User: Which surface does this minibinder cover on its target, a RES domain-containing protein from Gammaproteobacteria?

Target: MCHQNNPDLQLWLREAKVLQKRAKSTSLSRSLPVLRRLLNTKVLTNLSLIELKNNTSIIQRKHLLQMLAAENGARSWADFKQQVVTAPEGSILPNSIELRDAGYPVLWFPNATEATAYKDNHGGKVVKLGSQAAVIPQNWKS

Starting binder: MKLLKLLLKFMKQFEKDLKKVDGGSKETQLETYKEAKEFIKEGLSEIFSSGKEFSKEDKKIIKKFRKFLKKVIKKIEELENQ

Co-folded model of the target and the binder:
């Protein structure tokens, strides 16, 4: 019934929160990649990257959720959320480099095998990022 | 031109951001310099594609972008050769 405590879903919700903060950052190198993603996924339209950067106040959390859903082939956040909560644990995870560099206790590994070995010995959650992987420690706070 | 003035505003902000990272890691410097390069090139491409005529003031601003890009590209090459 309630999916609020699904661990994988919580990672996606946190990803959207981090990306929204980044999109609104005064740091251009941090904000511009996220703004391009919002335009490329057509979540925001009818404005250029220059114009979007000049007006980041229009960026809402729902836009980041919609962007993440679209990037993963879903028609909507509601559909993507359903996919995440019904999938096997760990099968649909954020491909976010931002978790590594955002000050969260994220442990980086060159491949999923090493990340899984660490998780098996110390707990946590393995996140696959292409050929690389990370472990999010089990005791983190949002 | 409105877009040109906005791009100039952001070029000036990149100059501040680049100063902040000049004492940092090679990776942070490269990330910031490459983003500055890409954004200004994207902005100029959009501006030139508009088909609009450039005033004397607009041409002065465009010259500033070209000078900035030349400096940024040179710095990226220096960092990549280290």
């Amino acid at each position: 019934m309630c999916h609020q405590n699904n661990p994988d879903l919580q990672l996606w919700l946190r990803e959207a929160k981090v990306l929204q903060k980044r999109a609104k950052s005064t740091s251009l190198s941090r904000s511009l990649p996220v703004l391009r993603r919002l335009l490329n996924t057509k979540v925001l339209t009818n404005l250029s990257l220059i114009e979007l950067k000049n007006n980041t106040s229009i960026i809402q959390r729902k836009h980041l959720l919609q962007m993440l859903a679209a990037e993963n082939g879903a028609r909507s956040w509601a559909d993507f959320k359903q996919q995440v909560v019904t999938a096997p644990e760990g099968s649909i995870l954020p491909n976010s480099i931002e978790l590594r560099d955002a000050g969260y206790p994220v442990l980086w590994f060159p491949n999923a095998t090493e990340a899984t070995a660490y998780k098996d010995n110390h707990g946590g959650k393995v996140v696959k990022l292409g050929s690389q992987a990370a472990v999010i420690p089990q005791n983190w706070k949002s | 031109m409105k877009l040109l003035k906005l791009l100039l505003k952001f070029m000036k902000q990149f100059e501040k951001d680049l100063k902040k990272v000049d004492g940092g890691s090679k990776e942070t410097q490269l990330e910031t310099y490459k983003e500055a390069k890409e954004f200004i090139k994207e902005g100029l491409s959009e501006i030139f594609s508009s088909g609009k005529e450039f005033s004397k003031e607009d041409k002065k601003i465009i010259k500033k972008f070209r000078k900035f890009l030349k400096k940024v590209i040179k710095k990226i090459e220096e960092l990549e050769n280290q």

Model: It covers a mostly helical patch where the target's Leu28, Leu32, Leu49 and Ile50 lie among polar residues such as Ser29, Arg36, Ser48 and Asn54. The binder meets it with its first two helices. All structures and binding effects here are computed, and none is measured.

User: The first mutant has D17E and K20S in helix 1. Asp17 hydrogen-bonds to the backbone of the target's Leu28, while Lys20 has no steady contact. What happens?

Model: This is expected to be a stronger binder, and it becomes the best design so far. Glu17 keeps that bond, rests against the target's Ser27, and adds hydrogen bonds to Ser27 and Ser29, including the latter's backbone. Ser20 makes no steady contact. Glutamate's extra reach probably helps, although the replacements are not separated.

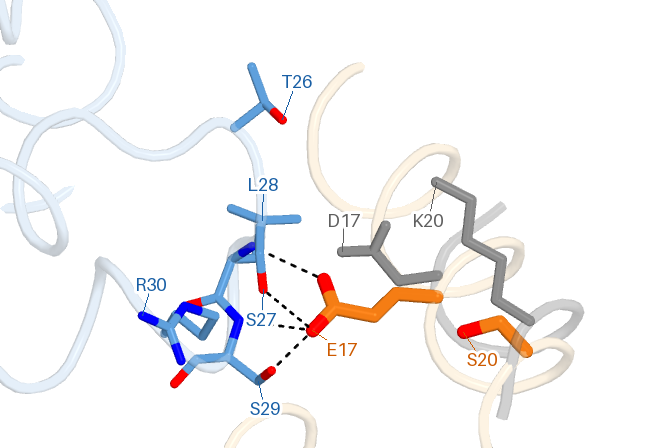
D17E and K20S near the target's Ser27, Leu28 and Ser29, with old side chains gray, new ones orange and target residues blue. These views use one predicted model apiece and draw its polar contacts as dashes; a bond that most other predictions lack is treated as absent in the text.

User: What about K9R, E17D and G43R on that design? Lys9 grazes the target's Asn54, Glu17 makes those hydrogen bonds, and Gly43 in helix 2 grazes the target's Ile50.

Model: A far weaker binder is expected, and the model cannot place it reliably. Aspartate presumably gives up the extra bonds, but the starting design docks with Asp17, so the bulky arginines may contribute.

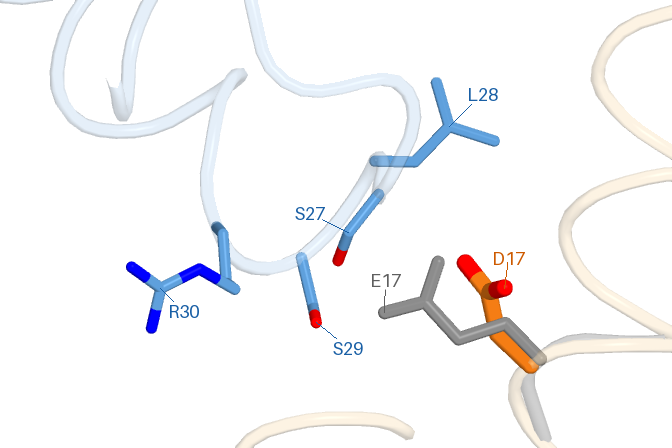
E17D beside the target's Ser27, Leu28 and Ser29, with the mutant laid onto the earlier pose.

User: And E38Q? Glu38, in helix 2, only brushes the target's Arg36.

Model: The mutant is expected to be a stronger binder, so Gln38 is carried forward. It packs against Arg36, while the binder's Leu3 and Phe39 gain contact with the target's Glu51 and Leu49, respectively. With the binder's Glu35 and Glu42 already pairing with Arg36, a neutral neighbor may ease the crowding of negative charge.

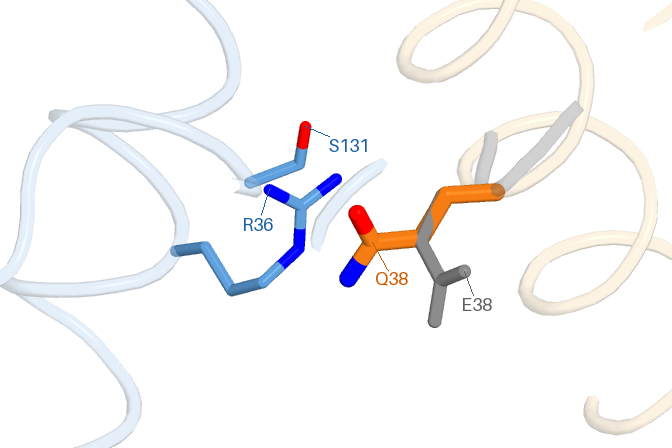
E38Q with the target's Arg36 and Ser131, the old binder laid onto the new pose.

User: How do L7A, F10Y and Q13M fare? In helix 1, Leu7 rests on the target's Ile50, Phe10 on its Leu28, Ile50, Lys53 and Asn54, and Gln13 grazes its Leu28.

Model: They are expected to give a weaker binder and are dropped. Tyr10 keeps the ring's contacts and adds a hydrogen bond to Asn54, but Ala7 hardly reaches Ile50, and Met13 only skims the target's Thr26 and Leu28. Lost packing may outweigh the new bond.

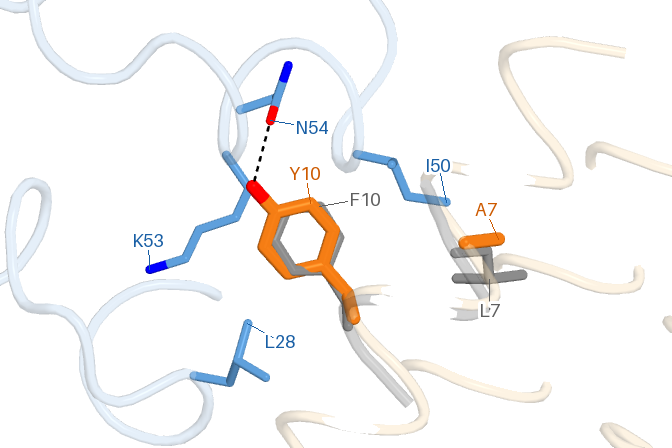
F10Y and L7A against the target's Leu28, Ile50, Lys53 and Asn54.

User: What does E17M do? Glu17 hydrogen-bonds along the target's Ser27 to Ser29.

Model: Expect a much weaker binder, so glutamate stays. Met17 lies against the target's Leu28 and Ser29 without those bonds. Hydroxyls and backbone groups need polar partners, and nonpolar contact apparently cannot compensate.

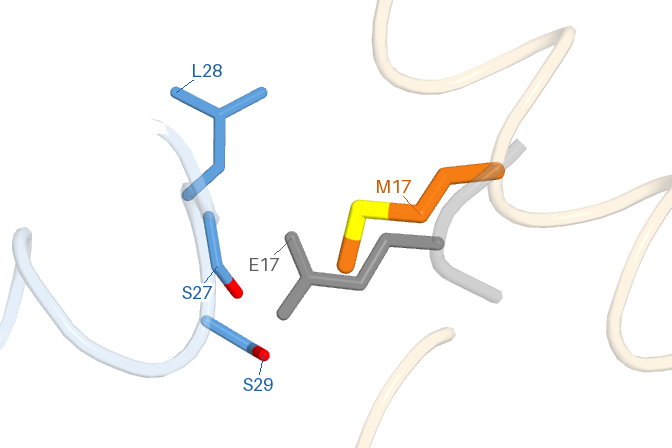
E17M beside the target's Ser27, Leu28 and Ser29.

User: Take E35Q, F39L and E42V in helix 2. Both glutamates form salt bridges with the target's Arg36. Glu35 also touches its Ser29, Leu32 and Pro33, and Phe39 its Leu32, Leu49 and Ile50.

Model: This combination is expected to be a far weaker binder and is discarded. Gln35 hydrogen-bonds to Arg36, but the salt bridges are gone. Leu39 reaches only Leu32, and Val42 just brushes Leu49. Lost charge pairing and thinner packing probably both matter.

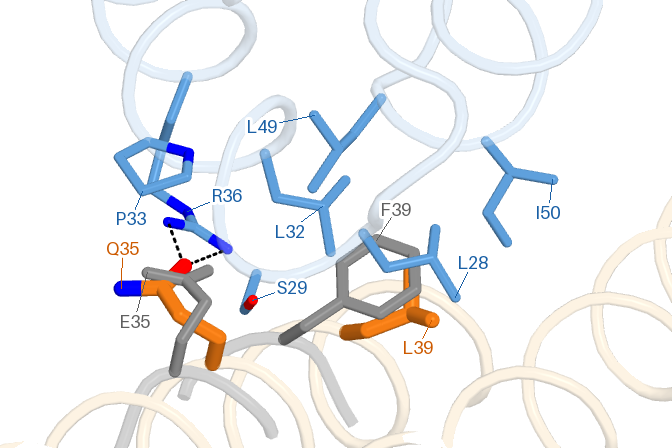
E35Q and F39L near the target's Leu32, Pro33, Arg36, Leu49 and Ile50.

User: What of K2R in helix 1 and K37R in helix 2? Neither lysine steadily touches the target.

Model: The prediction is a weaker binder, so both lysines remain. The arginines make no steady contact either, yet the binder's Leu3 loses the target's Glu51, and Phe39 loses Leu49. The contacts don't explain why.

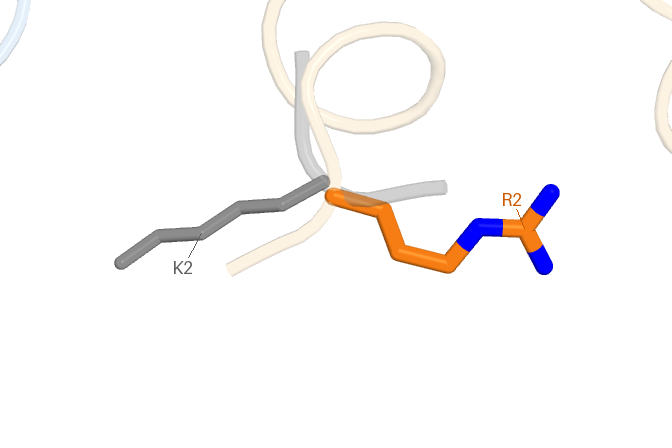
K2R, with the old binder laid onto the new pose and no target residue close enough to draw.

User: Consider F10V, Q38L and E42Q. Phe10 spans the target's Leu28, Ile50, Lys53 and Asn54, while Gln38 and Glu42 lie against its Arg36, the glutamate in a salt bridge.

Model: A much weaker binder is expected, and none is kept. Val10 touches only Leu28, and the binder's Leu6 and Lys9 lose their hold on Asn54. Leu38 still packs against Arg36, while Gln42 offers it a hydrogen bond without the charge. Valine seems too small, though its share of the loss is unknown.

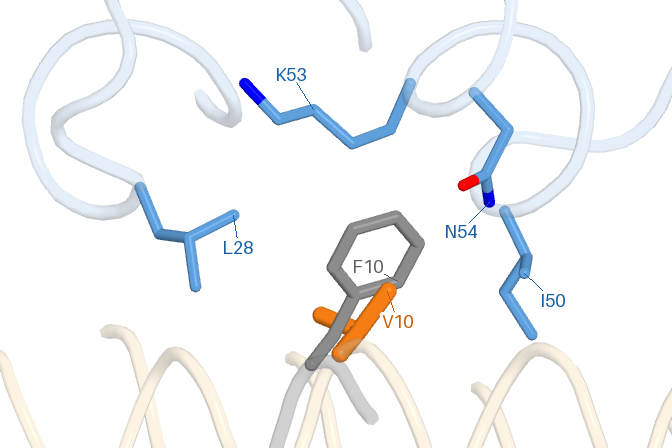
F10V facing the target's Leu28, Ile50, Lys53 and Asn54.

User: And E17L, replacing the glutamate bonded to the target's Ser27, Leu28 and Ser29?

Model: It is expected to be a far weaker binder, leaving Glu17 in place. Leucine scarcely meets Leu28 and Ser29, and its side chain cannot hydrogen-bond. As with methionine, the likely cost is the missing polar network.

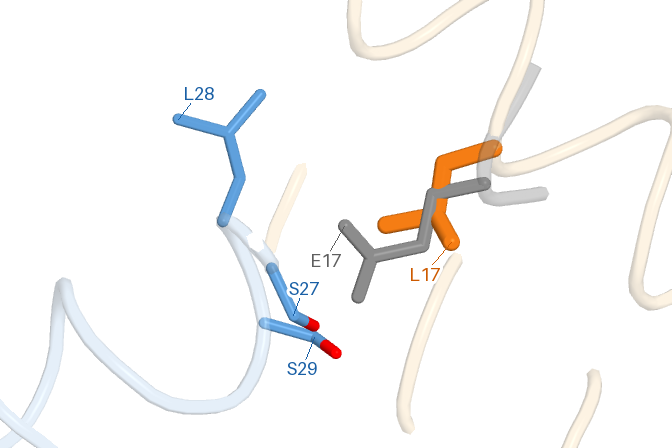
E17L beside the target's Ser27, Leu28 and Ser29.

User: What about G24E? Gly24 sits in a binder loop with no steady target contact.

Model: Predicted binding is about the same, and the replacement is not adopted. Glu24 also finds no steady partner, probably because it lies too far from the target.

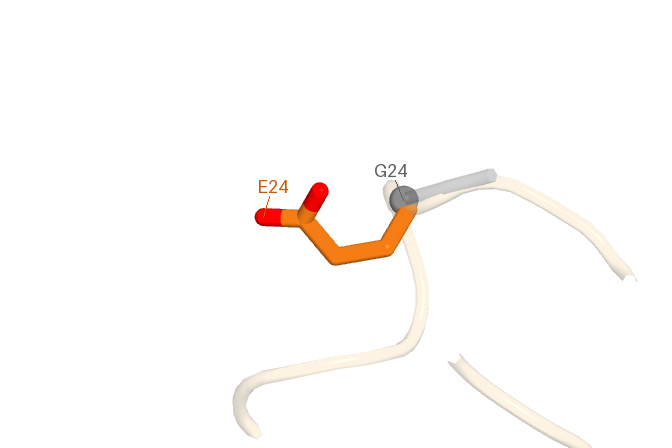
G24E, with no target residue close enough to draw.

User: How about T32V in helix 2, where the threonine rests on the target's Ser29?

Model: This is expected to be an equally good binder, more or less, and the best design so far stands. The similarly shaped valine makes the same contact, suggesting that the hydroxyl is dispensable.

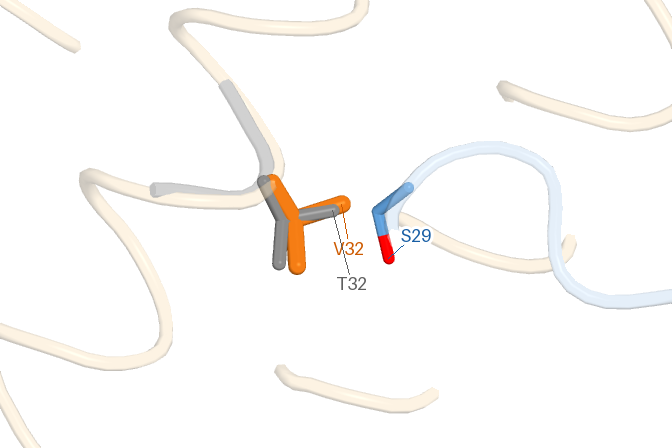
T32V against the target's Ser29.

User: What does F14L do? Phe14, in helix 1, covers the target's Leu28, Ser29 and Leu32.

Model: It is expected to make a weaker binder, so the ring stays. Leu14 retains only Leu28. Although also hydrophobic, it appears too small to stretch across to Leu32.

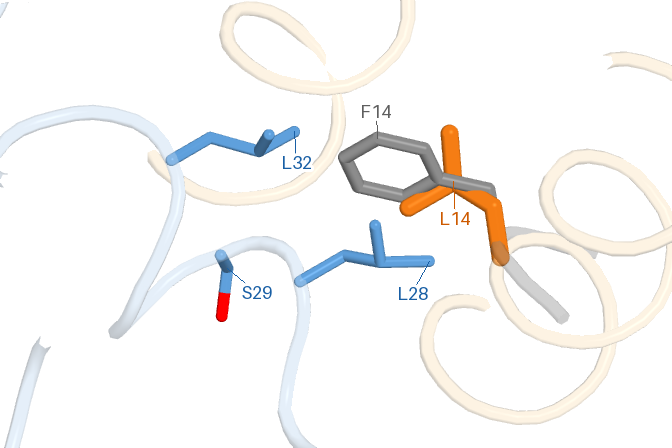
F14L near the target's Leu28, Ser29 and Leu32.

User: And F39L alone? Phe39 packs against the target's Leu32, Leu49 and Ile50.

Model: A weaker binder is expected, and Phe39 remains. Leucine keeps only Leu32, so the ring's breadth seems needed to bridge these hydrophobic residues. The earlier mutant combining F39L with E35Q and E42V fares worse still, suggesting that at least one of those glutamates also matters.

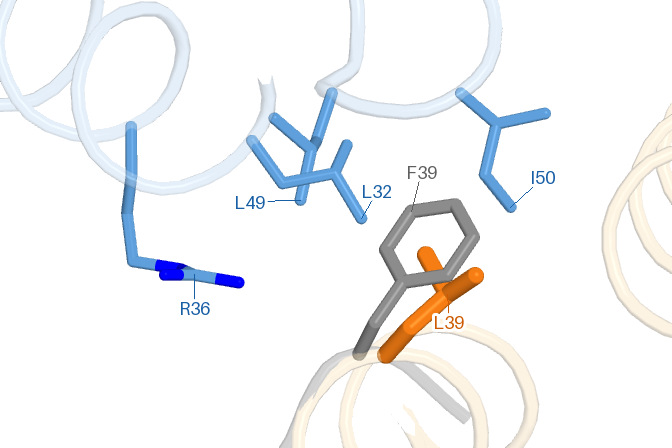
F39L near the target's Leu32, Arg36, Leu49 and Ile50.

User: Take L7Y, F10L and E35L. Leu7 rests on the target's Ile50, and Phe10 on its Leu28, Ile50, Lys53 and Asn54. Glu35 touches its Ser29, Leu32 and Pro33 and pairs with Arg36.

Model: Together they are expected to give a far weaker binder and are set aside. Tyr7 still meets Ile50, but Leu10 loses Leu28 and Asn54, and Leu35 keeps only Ser29. The binder's Gln13 gains a hydrogen bond to the backbone of the target's Thr26, apparently too little to offset the lost packing and salt bridge.

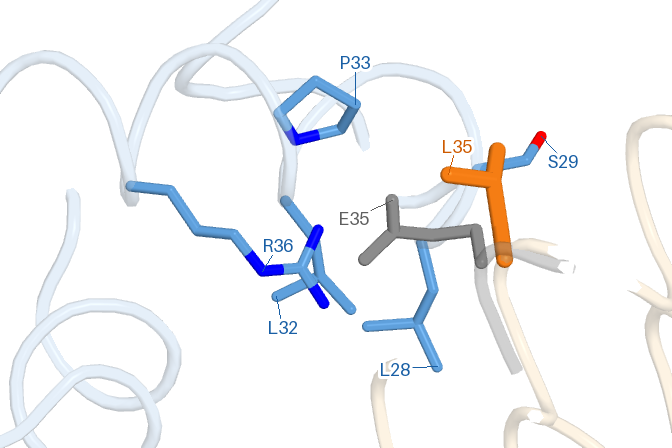
E35L near the target's Ser29, Leu32, Pro33 and Arg36.

User: What about T32V, E46L and F65L? Thr32 touches the target's Ser29, Glu46 in helix 2 hydrogen-bonds to its Ser48, and Phe65 in helix 3 has no steady target contact.

Model: This mutant is expected to be a stronger binder and becomes the best design so far. Val32 keeps its contact, Leu46 merely grazes the target's Ser48 and Ile50, and Leu65 has no steady partner there. The contacts don't explain the gain. T32V alone changes little, which points tentatively to E46L, F65L or the combination.

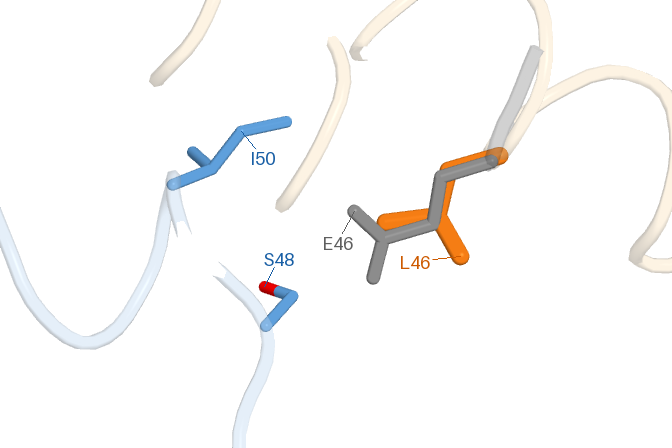
E46L beside the target's Ser48 and Ile50.

User: How do L3W, F14L and F39R fare? Leu3 rests on the target's Ile50 and Glu51, Phe14 on its Leu28 and Leu32, and Phe39 on its Leu32, Leu49 and Ile50.

Model: The expectation is a much weaker binder, with no trustworthy docked structure, so all are dropped. F14L is unfavorable by itself, and Arg39 would bring charge onto hydrophobic residues near the target's positive Arg36. The effect of Trp3 cannot be separated.

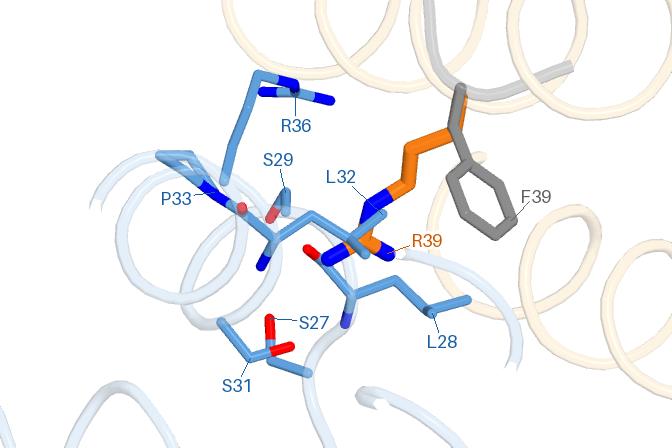
F39R near the target's Leu32, Pro33 and Arg36, with the mutant laid onto the earlier pose.

User: And L6M? Leu6, in helix 1, packs against the target's Ile50 and Asn54.

Model: Expected binding is essentially unchanged, and Leu6 stays. Methionine touches the same residues, so either nonpolar side chain seems to fit.

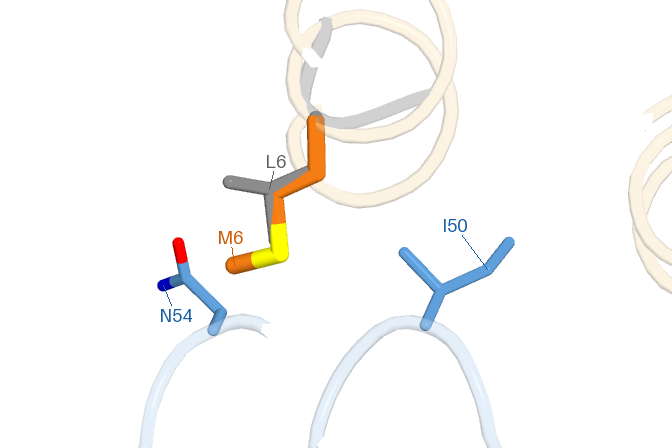
L6M against the target's Ile50 and Asn54.

User: Which design is best overall?

Model: The one carrying D17E, K20S, T32V, E38Q, E46L and F65L. It is expected to be a far stronger binder than the start, and its interface is predicted with confidence.

Final binder: MKLLKLLLKFMKQFEKELKSVDGGSKETQLEVYKEAKQFIKEGLSLIFSSGKEFSKEDKKIIKKLRKFLKKVIKKIEELENQ

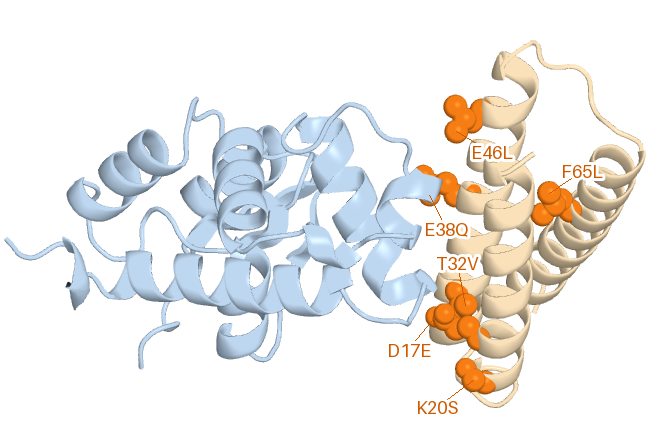
The final complex, with the target pale blue, the binder pale orange and side chains that differ from the start as orange spheres.

User: What does this target want from a binder?

Model: The predictions favor broad hydrophobic cover with well-placed polar partners. The binder's Phe10, Phe14 and Phe39 span the target's Leu28, Leu32, Leu49 and Ile50, and its Leu3, Leu6 and Leu7 gather around Ile50. Smaller side chains are disfavored at 14 and 39, and probably at 10, where the evidence comes only from combined replacements.

At binder position 17 they favor glutamate, which hydrogen-bonds along the target's Ser27 to Ser29. Around the target's Arg36 they favor the binder's Glu35 and Glu42 for salt bridges, with neutral Gln38 alongside. Position 6 tolerates methionine, and 32 takes threonine or valine. The replacements to avoid are those that make position 17 nonpolar, shrink the aromatic rings or strip Arg36 of its salt bridges.